# Interface mutations in a minibinder against a clostridial recombinase

The binder covers a largely helical surface of a resolvase/invertase-type recombinase catalytic domain-containing protein from Clostridium. One long target helix supplies a strip of hydrophobic side chains that gives way to charged residues at one end, and neighbouring segments line its flank.

Target sequence: MNIGYIRVSIVEQNESKQVEVLKKYNMDKVFTEKISAKNADRPELKAMIKFAREGDTIYVYSLDRLAKSTKDLLNIVKELQLKGIHLVSYKENMDTSTDIGKLMITMIDAIAEFERINLLERQKEGMAK

Starting binder, an 89-residue design with three helices: SQAEKERVVRVIRAAMKQVLQDPEGAIEGVETLIGGVDALISMLQESIEEEKDESELAKEIKELKKELKEDLKDIKEELKELLEELKAQ

Computed backbone of the complex, before any changes:
């Protein structure tokens, strides 16, 4: 099953480009999220992951519509992999079922680890004071 | 730390080398890497803007993030030049 995920912020009103691009994938179902800049909760993302099954493919316009951080993106991608769900992002030309998509995941993981280590270093400094 | 910044760059450059080992898929592979690096730049910029701690360590970490962002921009430009060379063949 081909599943689309569209996210817009309150500041960004134009979801039409995402819809137009994703029409090319012949989507069977679309989940649309409109969230404020203050609200990190994503009920439509959660509903979509619960709806999707092994062998389904999720399509997004770009990775920054799916996730706000490298850690968030990595967590979402790992959850999809555990369920056998594929991810395709148009802007990055990424498909997690491909060797190139796996290289992208490795790059995301490297930055997420960089950020995690920096956070731990800051926490240790605060404790040592 | 500086070592962790350099490790990120090494991982990304290793991915570039792996993409070039497949000449048939190289154009698509480089296009994919450009998009991925651009997404990482955007996410790193947001991480920099969220940094509000004024300690000396926090300032160092923020500067490391800025340096990594510039390294990624340089890599993105290298990938764009490589893409144009591949398309000219």
């Amino acid at each position: 099953m081909n599943i689309g995920y569209i996210r817009v912020s309150i500041v960004e009103q134009n979801e039409s480009k995402q819809v137009e691009v994703l029409k090319k994938y012949n989507m069977d179902k679309v989940f649309t999220e409109k969230i404020s800049a203050k609200n990190a909760d994503r009920p439509e993302l959660k509903a979509m992951i619960k709806f999707a099954r092994e062998g389904d493919t999720i399509y997004v316009y770009s990775l920054d519509r799916l996730a706000k951080s490298t850690k968030d993106l990595l967590n979402i991608v790992k959850e999809l992999q555990l369920k056998g769900i594929h991810l395709v992002s148009y802007k990055e030309n990424m498909d997690t079922s491909t060797d190139i998509g796996k290289l992208m995941i490795t790059m995301i993981d490297a930055i997420a680890e960089f950020e995690r280590i920096n956070l731990l270093e800051r926490q240790k400094e605060g404790m040592a004071k | 730390s500086q070592a962790e910044k350099e490790r990120v760059v090494r991982v990304i450059r290793a991915a570039m080398k792996q993409v070039l080992q497949d000449p048939e898929g190289a154009i698509e592979g480089v296009e994919t890497l450009i998009g991925g690096v651009d997404a990482l730049i955007s996410m790193l910029q947001e991480s920099i803007e969220e940094e509000k701690d004024e300690s000396e360590l926090a300032k160092e970490i923020k500067e490391l993030k800025k340096e990594l962002k510039e390294d990624l921009k340089d890599i993105k430009e290298e990938l764009k030049e490589l893409l144009e060379e591949l398309k000219a063949q």

All structures and outcomes are computed rather than measured, with changes in binding reflecting how a structure prediction model rates each variant's interface. Each candidate carries binder mutations made in the best design so far, called the reference, and is compared with it.

## Candidate 1

Ala39Leu + Leu57Ile is predicted to be harmless. Binder Leu39 rests against target Leu63, which alanine only grazes, while Ile57 keeps the contact with target Arg122 but loses Glu125. The exchange brings no clear advantage, and the starting design remains the reference.

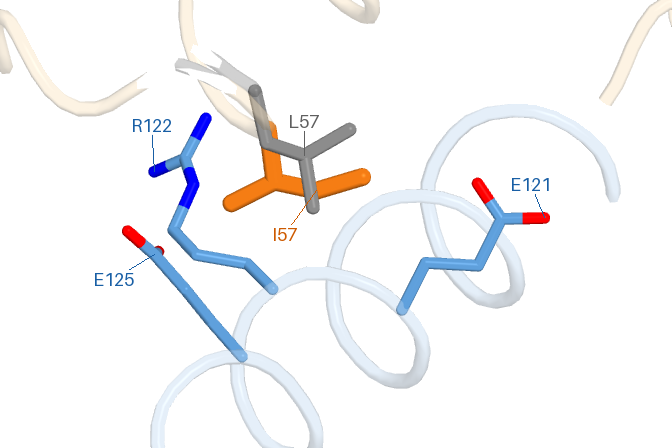
Leu57Ile beside target Glu121, Arg122 and Glu125, with the old side chain in gray, the new one in orange and target residues in blue. The close-ups each come from a single predicted structure, whose polar contacts are dashed; the text follows the consensus of the predictions, so the two can differ.

## Candidate 2

Leu40Trp + Leu72Trp is predicted to diminish binding sharply. In the reference, binder Leu40 sits against target Met107, Ile108 and Ile111, and binder Leu72 just reaches Ile111. The variant cannot be placed reliably, perhaps because two indole rings are too bulky for this part of the strip.

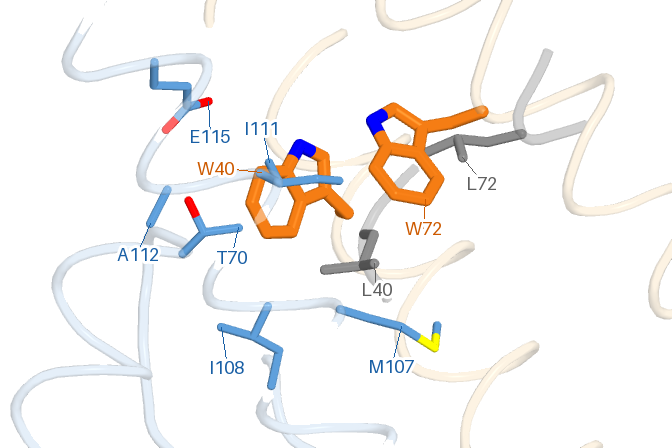
Leu40Trp + Leu72Trp overlaid on the reference pose, near target Met107, Ile108 and Ile111.

## Candidate 3

Glu4Leu + Gly29Ile comes out far behind in the prediction. Binder Glu4 originally lies against target Ile117, and Gly29 in helix 2 skims target Ile100. A branched side chain in place of glycine could crowd that spot, but the variant's placement is too uncertain to tell.

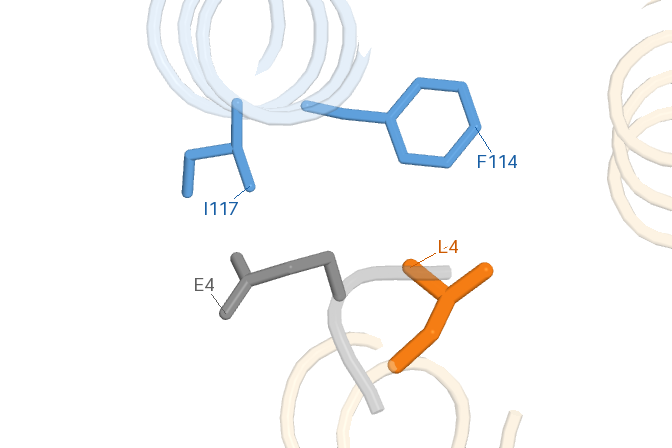
Glu4Leu overlaid on the reference pose, with target Phe114 and Ile117.

## Candidate 4

For Ser1Asp + Val11Leu, the predicted effect is strongly negative. Binder Ser1 makes a backbone hydrogen bond to target Asn118, and Val11 in helix 1 fits against target Thr106 and Ala110. No dependable arrangement emerges for the variant. Since a backbone bond need not require serine, the longer leucine is a plausible cause.

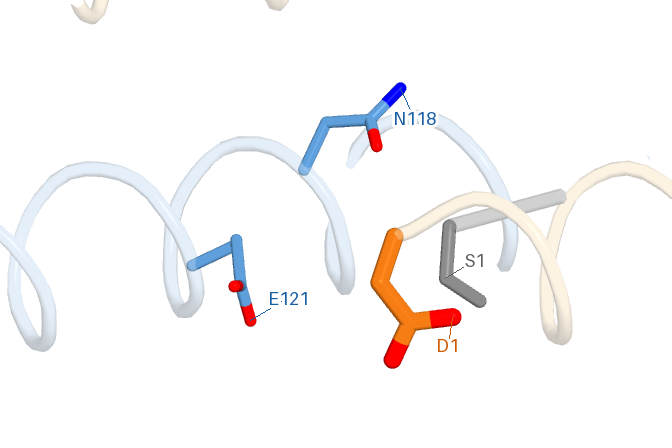
Ser1Asp with target Asn118 and Glu121.

## Candidate 5

Met43Trp + Ala58His + Lys65Leu underperforms severely in silico. In the reference, Met43 in helix 2 contacts target Ser69, Thr70 and Leu73. In helix 3, Ala58 and Lys65 lie near target Arg122, and Lys65 also leans on target Phe114. Any relief from removing a positive charge beside Arg122 appears outweighed, and without a trustworthy model of the complex the cause stays open.

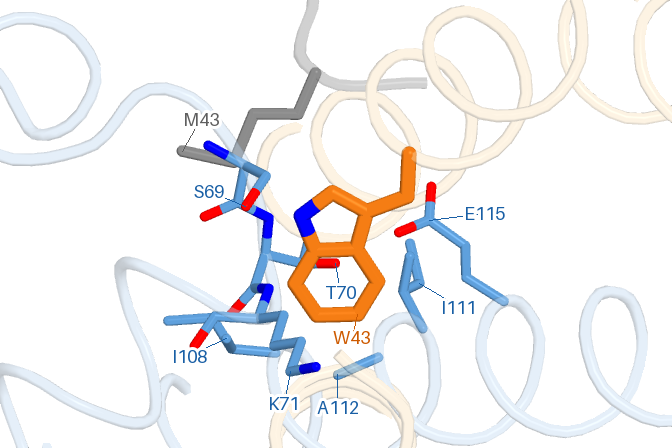
Met43Trp overlaid on the reference pose, near target Ser69, Thr70, Ile111 and Glu115.

## Candidate 6

Val11Leu + Gln18Gly is predicted to be very harmful. Both sites are in helix 1, where Val11 meets target Thr106 and Ala110 and Gln18 meets target Leu103. The new contacts cannot be assigned. Leucine again falls under suspicion, although glycine also removes a contacting side chain and tends to destabilize helices.

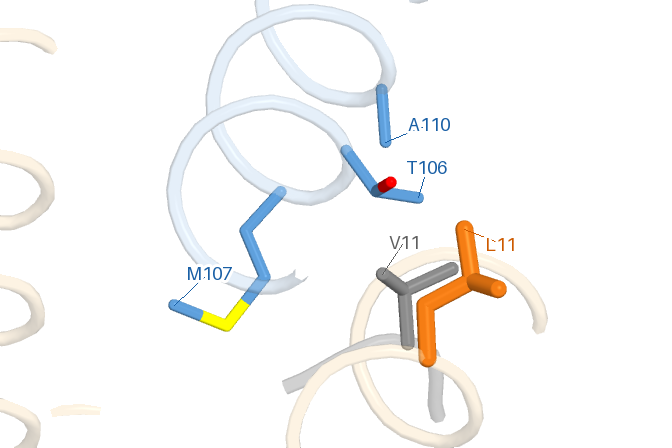
Val11Leu with target Thr106, Met107 and Ala110.

## Candidate 7

Glu4His + Leu40Phe comes out about level in the prediction. Binder Phe40 retains leucine's contacts with target Met107, Ile108 and Ile111, so a single aromatic ring seems to fit. His4 keeps target Ile117 and adds Phe114. Among other shifts, binder Asp53 gains a salt bridge to target Arg122, while binder Arg7 lets go of target Ala110 and Glu113. Neither mutation is kept.

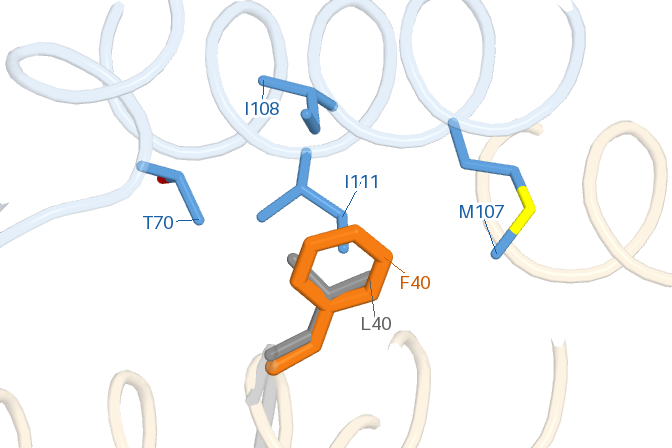
Leu40Phe with target Thr70, Met107, Ile108 and Ile111.

## Candidate 8

Thr32Leu + Leu33Phe + Lys65Leu is predicted to diminish binding greatly. Binder Thr32 hydrogen-bonds to both the backbone and side chain of target Asn93 while touching Ile100 and Met104. Binder Leu33 and Lys65 contact target Met107 and Phe114, respectively. The variant has no well-defined position on the target. Losing the threonine hydroxyl is a reasonable explanation, though the other mutations may contribute.

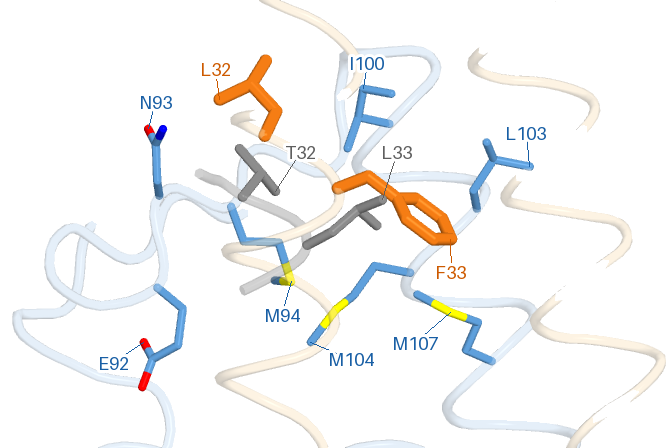
Thr32Leu + Leu33Phe near target Asn93, Ile100, Met104 and Met107.

## Candidate 9

The predicted effect of Val11Phe + Gly36Met + Asp53Glu is heavily negative. Binder Val11 faces target Thr106 and Ala110, Gly36 brushes target Glu92, Met104 and Met107, and the loop residue Asp53 just reaches target Arg122. Added bulk at positions 11 and 36 may hold the helices off the surface, although no reliable geometry is available to confirm this.

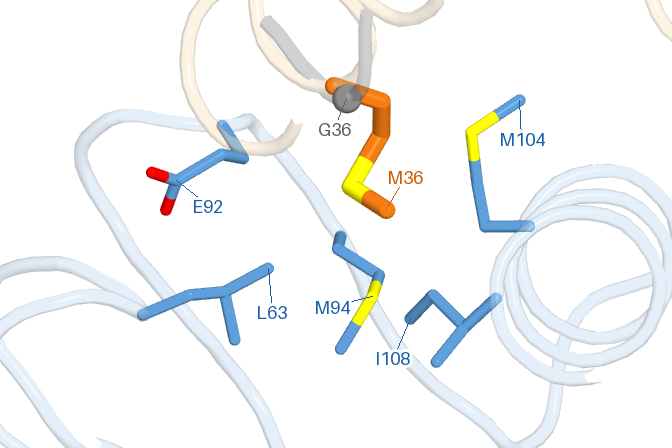
Gly36Met with target Leu63, Glu92, Met94, Met104 and Ile108.

## Candidate 10

Glu4Asp + Met43Phe + Leu57Ile is predicted to boost binding substantially. Binder Phe43 keeps target Ser69 but trades Thr70 and Leu73 for Leu63, Ala67 and Lys68, setting a flat, nonpolar ring against a helix and its adjoining loop. Asp4 stays on target Ile117, now close to the like-charged Glu121, and Ile57 holds target Glu125 but not Arg122. The hydrogen bonds from binder Ser1 and Arg7 are lost.

Phe43 is the likeliest source of the gain, though it is not tested alone. All three mutations enter the new reference.

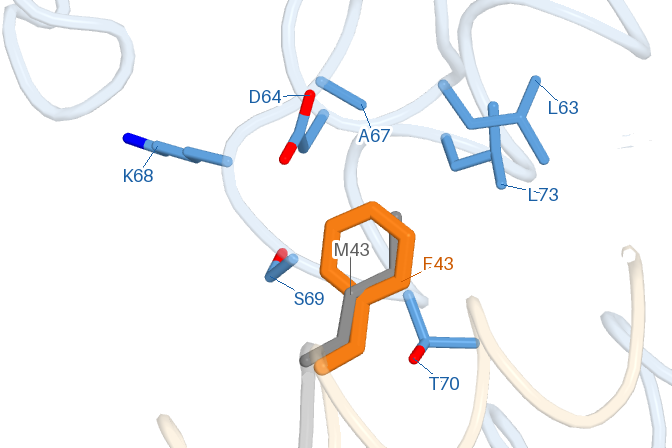
Met43Phe among target Leu63, Ala67, Lys68, Ser69, Thr70 and Leu73.

## Candidate 11

For Asp4Glu + Val11Thr + Ile57Lys, the predicted effect is neutral. Binder Thr11, close to valine in shape, preserves the contacts with target Thr106 and Ala110. Glu4 keeps target Ile117 without the close approach to Glu121, and Lys57 lies along target Glu121, Arg122 and Glu125 without forming a salt bridge. Positions 4 and 57 appear permissive, and the reference stands.

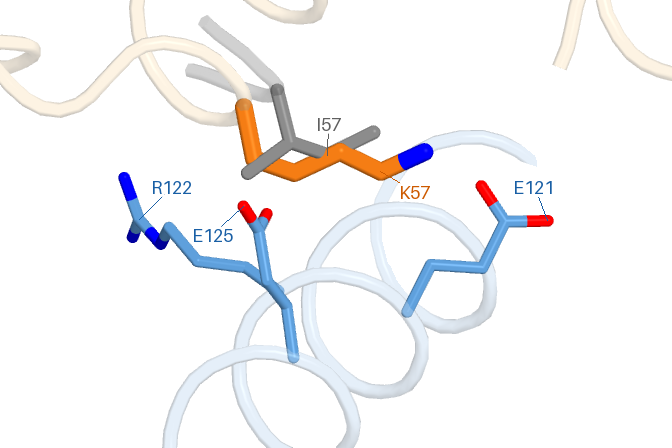
Ile57Lys with target Glu121, Arg122 and Glu125.

## Candidate 12

Val11Glu + Glu46Arg underperforms in silico. Binder Glu11 largely withdraws from target Thr106 and Ala110, a patch probably ill suited to a carboxylate. Arg46 gives up glutamate's salt bridge to target Lys38 and instead lies against target Lys68, hydrogen-bonding to its backbone. Either loss could explain the decline, which occurs even though binder Phe43 adds a contact with target Asp64.

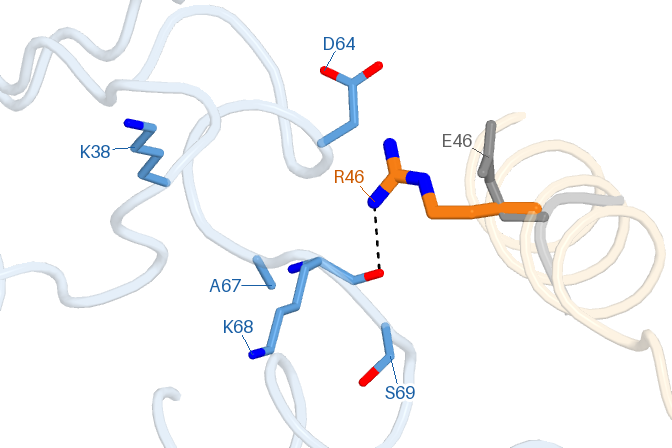
Glu46Arg near target Lys38, Asp64 and Lys68.

## Candidate 13

Lys5Arg + Leu64Ser comes out ahead in the prediction. Arg5 in helix 1 settles against target Phe114, which lysine scarcely reaches, whereas position 64 in helix 3 stays marginal to that ring. Binder Asp4 also gains contact with Phe114, and Phe43 with target Asp64. Arginine's flat, charged group pairs well with aromatic rings and may account for the benefit, but the mutations are not separated. Both are carried into the reference.

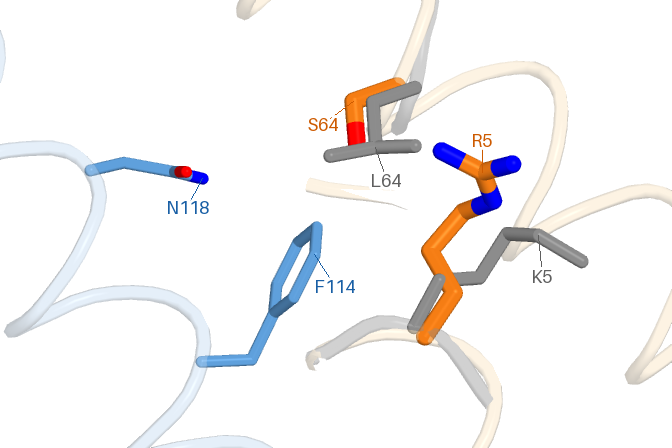
Lys5Arg + Leu64Ser with target Phe114 and Asn118.

## Candidate 14

Val8Ile + Thr32Phe is predicted to be highly harmful. Binder Val8 nestles among target Ala110, Ile111 and Phe114, and Thr32 supplies the hydrogen bonds to target Asn93. The variant's binding mode is unresolved. Like leucine, phenylalanine at position 32 adds bulk and lacks a hydroxyl, although crowding by Ile8 is also possible.

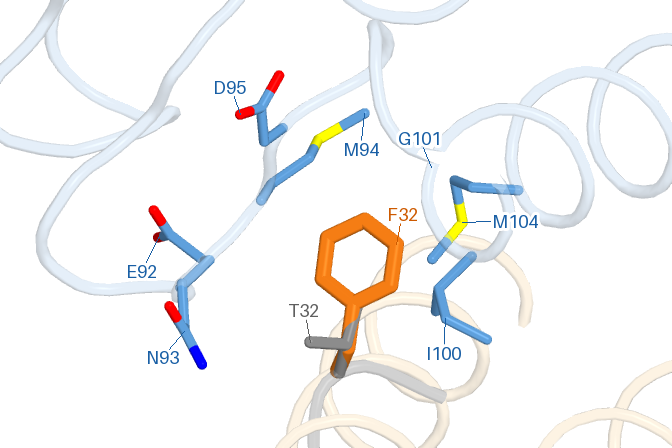
Thr32Phe near target Asn93, Ile100 and Met104.

## Candidate 15

Val11Leu + Ser64Trp falls far behind in the prediction. The mutations enlarge binder Val11, against target Thr106 and Ala110, and binder Ser64, at the edge of target Phe114. No credible placement results. Leu11 has now fared badly with three different partners, which suggests limited room there without proving it.

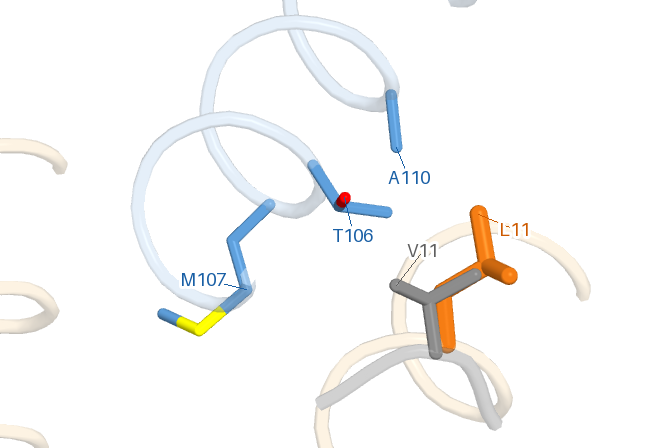
Val11Leu beside target Thr106, Met107 and Ala110.

## Candidate 16

Ser1Gly + Glu31Lys + Glu46Gln performs on a par with the reference in silico. Binder Glu31 and Glu46 have no persistent target contact in this reference. Gln46 gains a hydrogen bond to the backbone of target Lys68, Lys31 grazes target Glu92 and Asn93, and binder Glu28 bonds to Asn93. Position 1 remains peripheral. The added bonds may do little more than replace bonds to water, and the mutations are not retained.

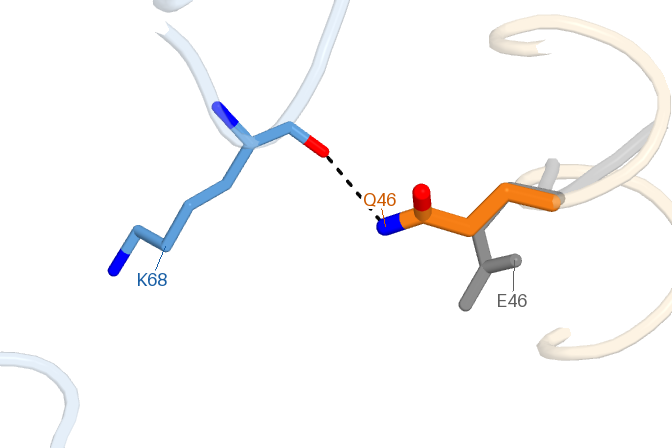
Glu46Gln with target Lys68.

## Candidate 17

Ala15Val + Glu46Gln is predicted to be neither helpful nor harmful. Val15 in helix 1 extends alanine's contact with target Leu103 to Thr106 and Met107, and Gln46 again bonds to the backbone of target Lys68. The contacts do not explain the lack of a gain, and the reference is unchanged.

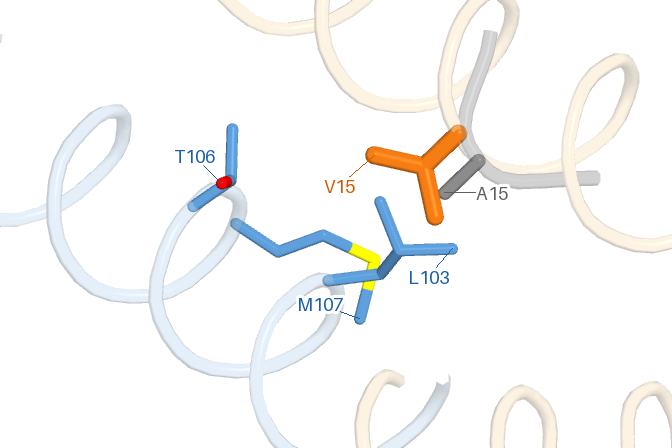
Ala15Val with target Leu103, Thr106 and Met107.

## Final design

The best design is candidate 13, which comes out far ahead of the start in the prediction and has a confidently modelled interface. It carries Glu4Asp + Lys5Arg + Met43Phe + Leu57Ile + Leu64Ser.

Final sequence: SQADRERVVRVIRAAMKQVLQDPEGAIEGVETLIGGVDALISFLQESIEEEKDESEIAKEIKESKKELKEDLKDIKEELKELLEELKAQ

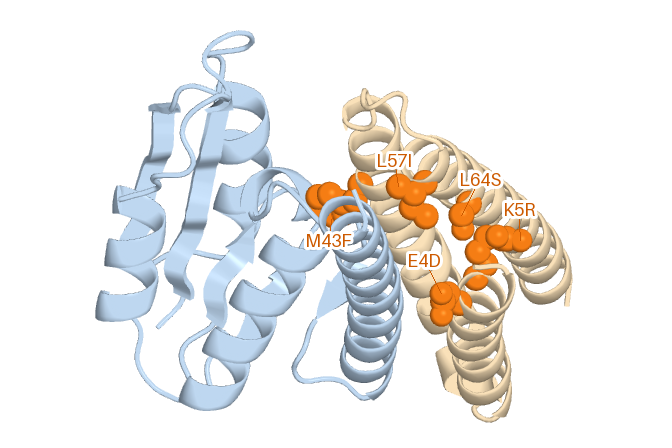
The whole final complex, with the target in pale blue, the binder in pale orange and side chains that differ from the start as orange spheres.

## What the target wants from a binder

The predictions favor a close hydrophobic fit along the target helix from Ile100 to Phe114, supplied by binder Val8, Val11, Ile12, Ala15, Val19, Leu33 and Leu40. Position 11 appears to need a small, branched side chain, valine or threonine, while position 15 accepts valine and position 40 phenylalanine. Binder Thr32 adds a compact polar anchor to target Asn93.

The predicted gains accompany phenylalanine at binder position 43, against target Leu63 to Ser69, and arginine at position 5, which joins binder Lys65 and Leu68 around target Phe114. Both assignments are inferred from combined mutations. Binder Ser47 and Glu51 provide polar links to target Glu115 and Arg122, whereas positions 4 and 57 tolerate several side chains and extra peripheral hydrogen bonds bring no evident benefit.

With the same caution about combined mutations, the predictions disfavor larger or charged residues at binder position 11, bulky nonpolar replacements for Thr32, large side chains in place of Gly29 or Gly36, leucine in place of Lys65, and tryptophan at positions 40, 43, 64 or 72.